How does a nanobody grip a surface where greasy and charged side chains sit side by side? On this bacterial DUF2218 domain-containing protein, the site spans helices, strands and loops, mixing aromatic and aliphatic residues with histidines, acids and bases. A binder has to cover the nonpolar parts without stranding polar groups away from water.

The target: MMKSTTQIETVEGKRIAKRLLNHWKHKFEVEETEIYSKILMPTATVTLTAQQQHLEVIIENQQDDVERLEQVVIDHLNRMAQQEFAANWTHQE

The starting nanobody: QVQLQESGGGLVQPGSSLRLSCAASGFTIRDYLMAWVRQAPGKGPEWVSSIMIDISLIWYATSVKGRFSISRDNPSKTLYLQMNSLRPEDSAVYYCARMIFKPRELNIQYRGQGTQVTVSS

The predicted pose of the binder on its target:
């Protein structure tokens, strides 16, 4: 299990997370609470938590291609926000 | 109209390989979560492998990982399952499916008629 975390600088984290959930709910099961949005994939989960000036993104991945999923998530967040974010991932086993 | 048609099954000996094909029509396979699901006589359906083509993510059931390979050809709207090192327990009807992932159930939106794979001496 690899846990990847990044903080995306935005004040619109809740709106961006909602758009990503709506985009992916037709392919994957999603969970949405007042605190976080979660997307469930066969071997990974993606959790988005909106904060005042950041959108926290946590990926828990059971497969070896951690960087591929990280890139997929950021590419989609960029599309949902119509903006290019800088993502610096930190990793924890 | 969405249609999926599987082919390539057959009777083979243990250790053999087969390649299954799935022709899709009525939709663009790259936009959906596509899967192979199999069902043996008297058993419930079992998820085998999935691919999300537009983002190039692939998943396998632990029982087939390392032996089976899912792939596609987008221009021909065709999904493939390469099955290597076949075992008798792989015997089943194999279905090509369009699905939504759920952690505790198979949510199959569409599937084909299936193709029979029998692995026996």
């Amino acid at each position: 299990m690899m846990k990847s975390t990044t903080q995306i600088e935005t004040v619109e984290g809740k709106r961006i997370a909602k758009r990503l959930l709506n985009h992916w709910k037709h392919k994957f099961e999603v969970e949405e609470t007042e605190i976080y949005s979660k997307i469930l994939m066969p071997t990974a989960t993606v959790t988005l938590t909106a904060q005042q000036q950041h959108l926290e993104v946590i990926i828990e991945n059971q497969q070896d291609d951690v960087e591929r999923l990280e890139q997929v998530v950021i590419d989609h967040l960029n599309r949902m926000a119509q903006q290019e974010f800088a993502a610096n991932w930190t990793h924890q086993e | 109209q969405v249609q999926l048609q599987e082919s390539g099954g057959g009777l083979v000996q243990p250790g053999s390989s087969l390649r299954l094909s799935c022709a899709a029509s009525g939709f663009t396979i790259r936009d959906y979560l596509m899967a192979w699901v199999r069902q043996a006589p008297g058993k419930g359906p079992e998820w085998v492998s999935s691919i999300m083509i537009d983002i190039s993510l692939i998943w396998y059931a632990t029982s087939v990982k390392g032996r089976f390979s899912i792939s596609r050809d987008n221009p021909s709207k065709t999904l493939y399952l390469q099955m290597n090192s076949l075992r008798p327990e792989d015997s089943a009807v194999y279905y090509c499916a369009r699905m939504i992932f759920k952690p505790r159930e198979l949510n199959i939106q569409y599937r084909g008629q299936g193709t029979q794979v029998t692995v026996s001496s």

Every structure and binding effect here is computed rather than measured. Numbering runs sequentially along each chain, not by an antibody scheme. Each step mutates the incumbent, the best nanobody so far.

What does P103A do in the binder's CDR3?

Prediction: It is predicted to be very harmful. The proline rests against the target's E29, whereas the alanine variant cannot be placed reliably, so its contacts offer no explanation.

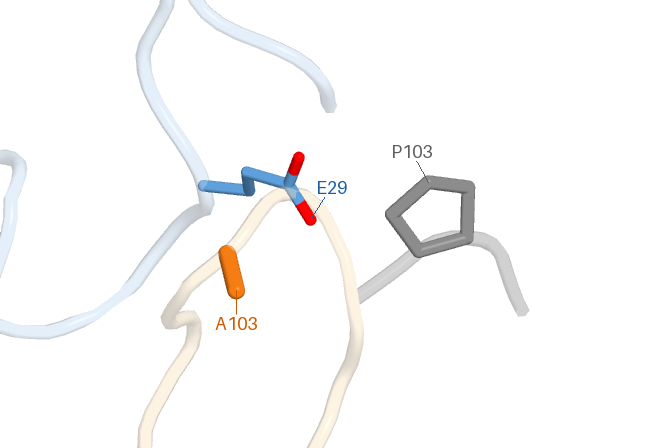
P103A laid onto the earlier pose, with the old side chain in gray, the new one in orange and target E29 in blue. The close-ups each come from a single predicted structure, whose polar contacts are dashed; the text goes by what most predictions agree on, which may be fewer bonds.

What about a polar side chain there, with P103N?

Prediction: This is computed to be strongly unfavorable. Proline's contact with target E29 again gives way to an uncertain binding mode. Its ring may help shape CDR3 in a way that neither replacement does.

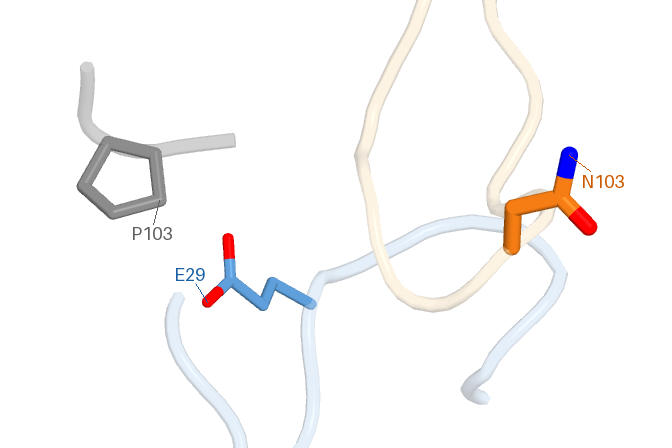
P103N laid onto the earlier pose, beside target E29.

How does the neighboring mutation K102T fare?

Prediction: It is predicted to be harmless, with no clear gain. Threonine settles against target E29, which lysine only grazed, and binder P103 reaches target L40. The starting design remains the incumbent.

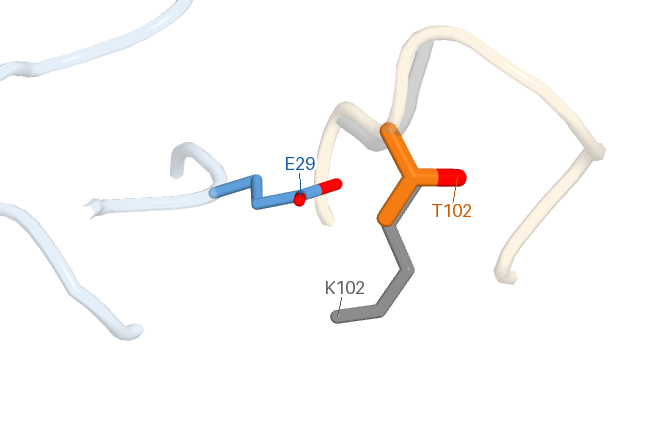
K102T beside target E29.

What happens when W59I in CDR2 accompanies P103H?

Prediction: The pair is predicted to impair binding severely. The tryptophan lay across target F28, P42 and T43, and the proline against E29. With no trustworthy placement for the variant and two mutations at once, the blame cannot be divided.

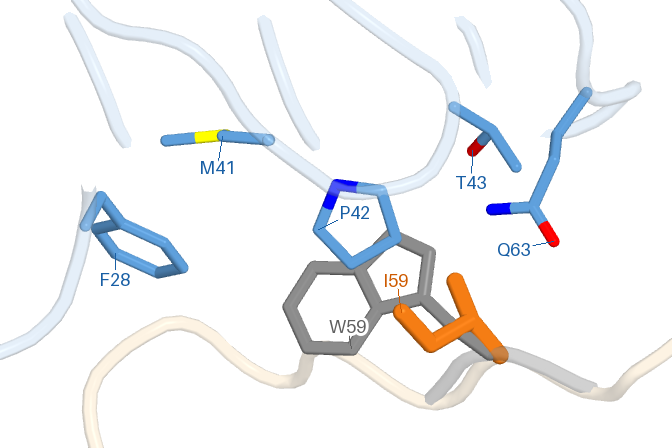
W59I laid onto the earlier pose, with target F28, M41, P42, T43 and Q63.

And M99V with P103K, both in CDR3?

Prediction: This variant is inferior by the score. The methionine only brushed target K27. A lysine replacing the proline might seem a natural partner for target E29, but the modelled complex is too uncertain to show any such pairing.

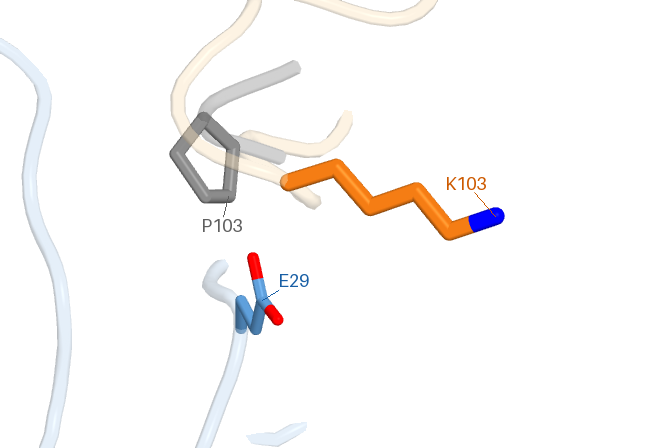
P103K beside target E29.

What do D54E and I58T do in CDR2?

Prediction: Together they are predicted to improve binding, and both pass into the new incumbent. Aspartate formed a salt bridge with target K27; glutamate, one carbon longer, instead bridges to R79 and hydrogen-bonds to H23. At binder position 58, a glancing contact with target Q63 becomes a backbone hydrogen bond, while binder L57 comes to lie against target R68. The acid's extra reach plausibly helps it engage the helices, though neither mutation is tested alone.

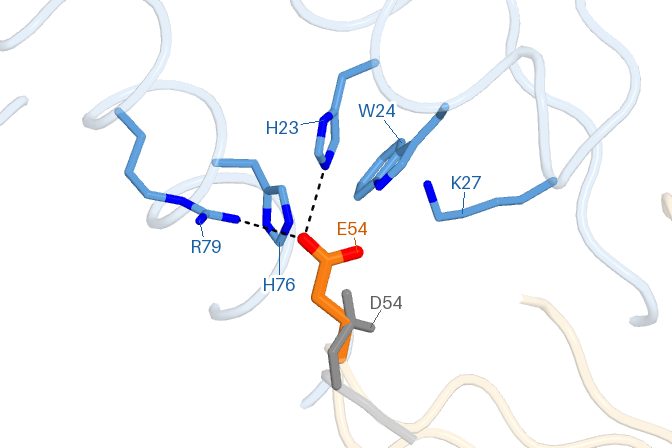
D54E among target H23, W24, K27, H76 and R79.

How does this incumbent respond to W59V with I100M?

Prediction: The combination is predicted to be tolerated, ranking about level, and is not kept. Valine merely skims target T43, where tryptophan covered F28, M41, P42 and T43. In CDR3, methionine trades isoleucine's contact with target F28 for H26 and K27. Binder E54 loses its bridge to target R79, but new hydrogen bonds, from binder D31 to target K27 and from E54 to target W24, may offset the losses.

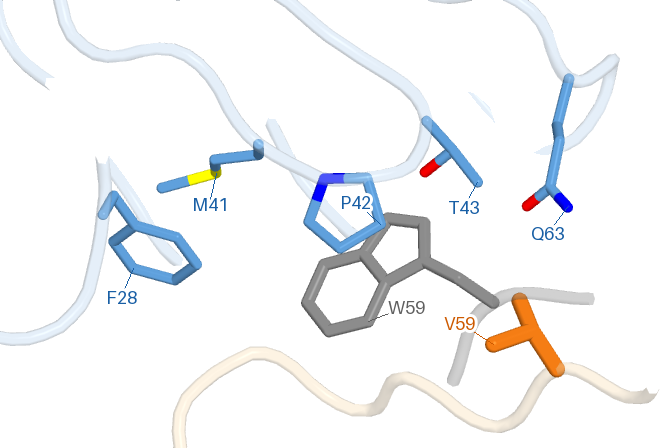
W59V with target F28, M41, P42, T43 and Q63.

What comes of pairing F101L with P103K?

Prediction: It is predicted to be highly damaging. Binder F101 pairs backbone to backbone with target K27 and E29 while nestling among F28, L40, M41 and P42. Leucine holds no lasting contact. Lysine gains a backbone hydrogen bond to target E29 but gives up proline's packing on E29 and L40. Losing the aromatic anchor is a likely cause, although the two effects cannot be separated.

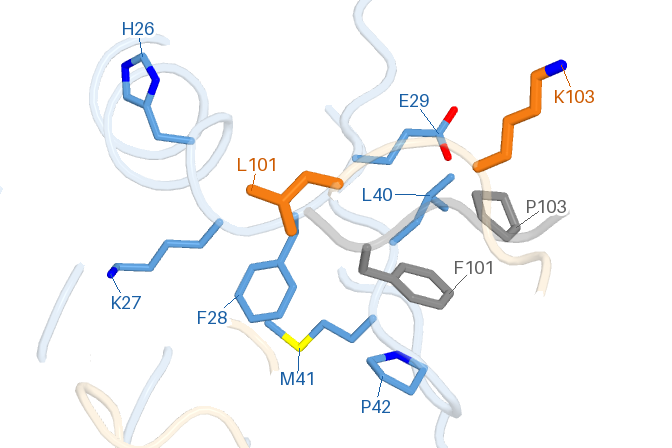
F101L and P103K with target H26, K27, F28, E29, L40, M41 and P42.

What does L57D do in CDR2?

Prediction: It is computed to be unfavorable. Leucine leans on target R68, while aspartate hardly reaches R68 or L69 and forms no salt bridge. Binder E54 also loses its bridge to target R79. The arginine seems to serve here as a packing surface more than as a charge partner.

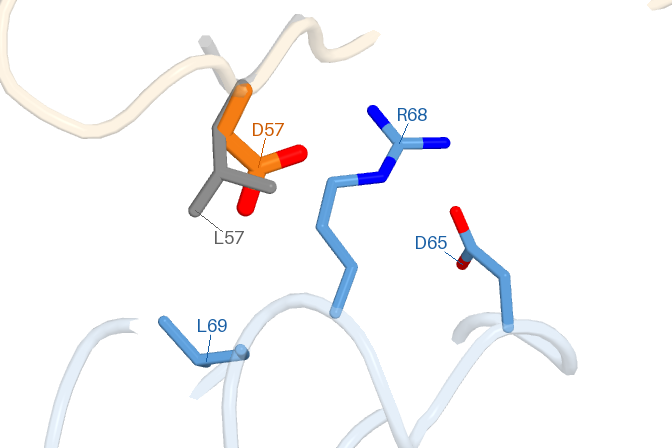
L57D near target D65, R68 and L69.

What is the effect of W59M alone?

Prediction: It is predicted to impair binding. Methionine keeps target P42 and T43 but lets go of F28 and M41, and binder L57 slips off target R68. A broad ring probably covers this patch better than a flexible chain. The smaller valine was tolerated, but alongside a second mutation that may have compensated.

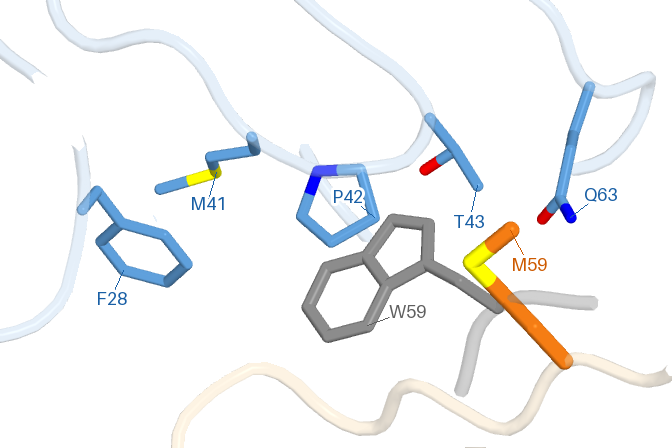
W59M with target F28, M41, P42, T43 and Q63.

How about shortening a CDR3 side chain with I100V?

Prediction: The change is computed to be neutral, and the incumbent stays. Isoleucine presses on target F28; valine only brushes H26, K27 and F28. Binder M52 gains contact with that phenylalanine, perhaps making up the difference.

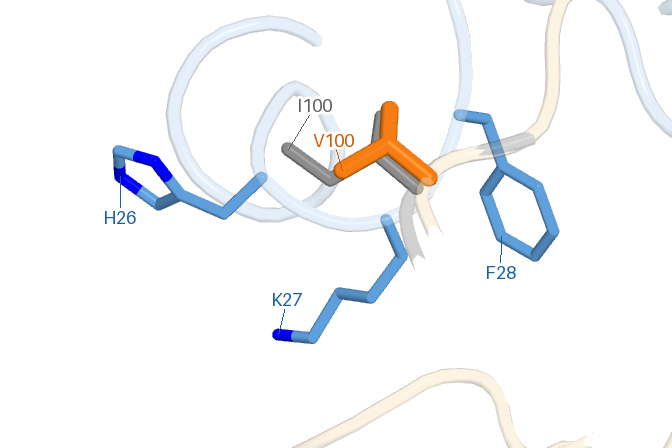
I100V near target H26, K27 and F28.

Where do L57N and K102Y lead?

Prediction: The result is far inferior by the score. Asparagine exchanges leucine's packing on target R68 for faint contacts with D65, R68 and L69, while tyrosine sits more closely against target E29 than lysine did. A polar residue at 57 may again be costly, but these contacts do not explain so large a drop.

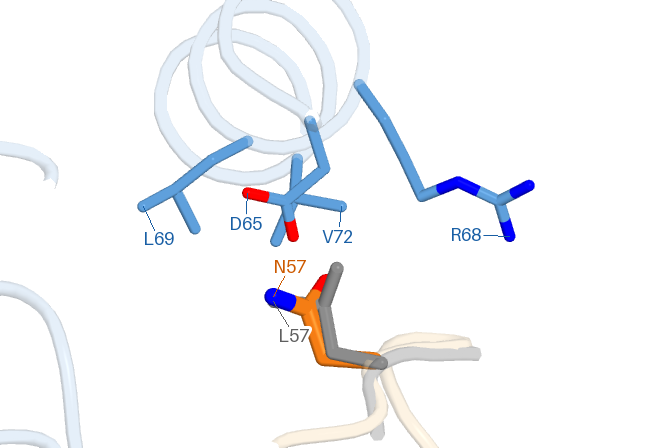
L57N near target D65, R68, L69 and V72.

What does P103V do?

Prediction: It is predicted to be helpful, and it joins the incumbent. Valine keeps proline's contact with target L40 and adds a backbone hydrogen bond to target E29, against which binder K102 now rests. Unlike proline, valine has a backbone NH to donate, but so do all the earlier replacements, and lysine made such a bond too. Valine's advantage may be that it also offers a branched, nonpolar side chain that favors an extended backbone.

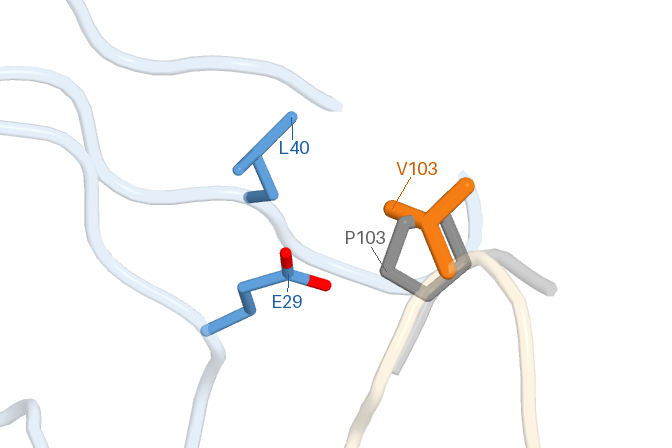
P103V beside target E29 and L40.

How do W59M and I100Y fare together?

Prediction: They are predicted to be very damaging. Methionine loses tryptophan's packing on target F28 and M41 and its hydrogen bond to T43. Tyrosine engages target H26, K27 and F28 more closely than isoleucine did and hydrogen-bonds to the backbone of F28 and E29, but binder E54 loses its bond to target H23. Added contacts at one position do not guarantee a better interface overall.

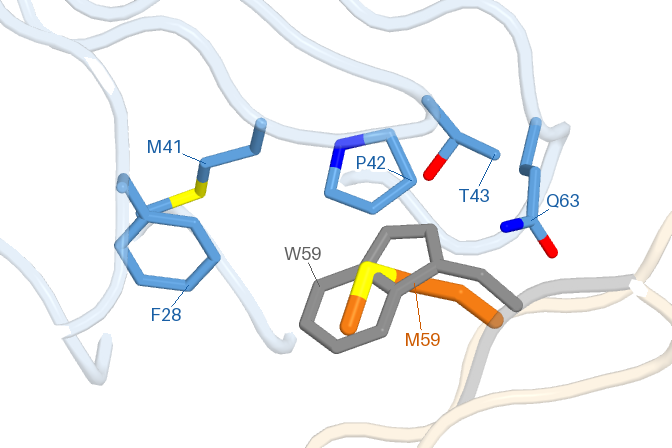
W59M with target F28, M41, P42, T43 and Q63.

And I100N by itself?

Prediction: It is predicted to be harmful. Isoleucine lightly touches target K25 through F28, and asparagine just H26 and K27. Larger changes lie elsewhere: binder E54 loses its links to target H23 and R79, although binder L57 gains target L69 and V72. A nonpolar residue at 100 may help seat the wider interface.

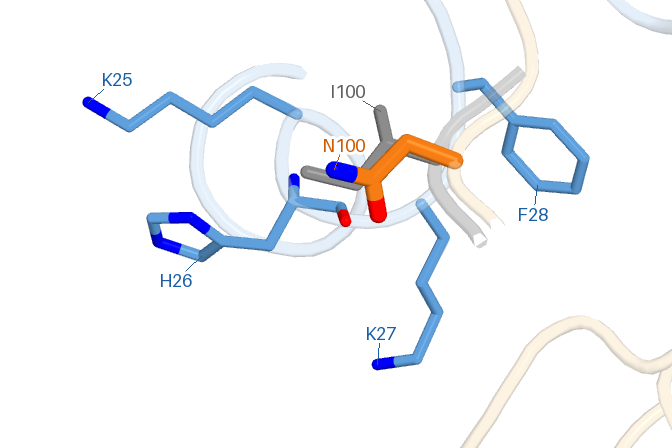
I100N near target K25, H26, K27 and F28.

What does M52D do in CDR2?

Prediction: It is predicted to be highly advantageous and is kept. Methionine lay against target K27 and F28; aspartate stays against K27 and forms a salt bridge with it. CDR1 also engages, with binder D31 making a backbone hydrogen bond to target H26, Y32 resting on that histidine, and L33 meeting target K27. Giving the lysine a nearby countercharge probably drives the gain.

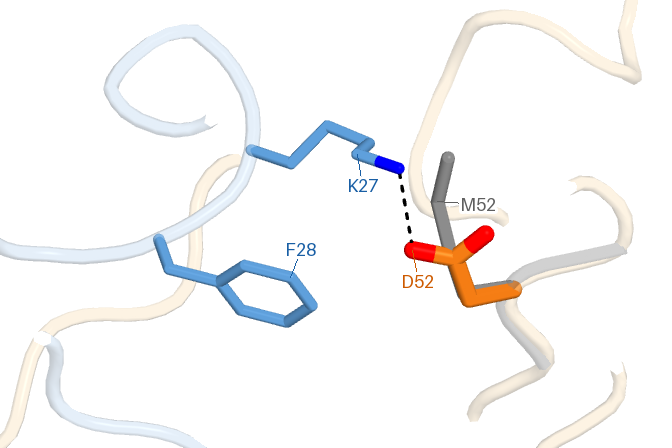
M52D beside target K27 and F28.

The best design overall carries M52D, D54E, I58T and P103V. It is far superior to the start by the score, and its interface is modelled with confidence.

Its sequence: QVQLQESGGGLVQPGSSLRLSCAASGFTIRDYLMAWVRQAPGKGPEWVSSIDIEISLTWYATSVKGRFSISRDNPSKTLYLQMNSLRPEDSAVYYCARMIFKVRELNIQYRGQGTQVTVSS

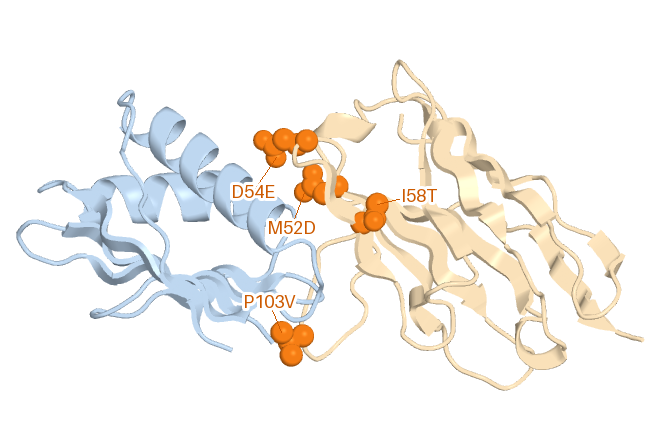
The whole final complex, with the target in pale blue, the binder in pale orange and side chains that differ from the start as orange spheres.

So what does this target want? The predictions favor acids at binder positions 52 and 54: an aspartate for target K27, and a glutamate that reaches K27, R79, H23 and H76. They favor the binder's aromatic W59 and F101 over the patch around target F28 and P42, with nonpolar I55 and L57 against the helical side. Backbone hydrogen bonds complete the fit, from binder F101 to target K27 and E29, V103 to target E29, and T58 to target Q63.

In the binder's CDR3, the predictions prefer valine at 103, followed by proline, and a modest nonpolar residue at 100, while 102 accepts lysine or threonine. They disfavor alanine or asparagine at 103, asparagine at 100, methionine at 59 and aspartate at 57, even with an arginine nearby. Replacing F101 also looks risky, though that evidence comes only from a paired mutation.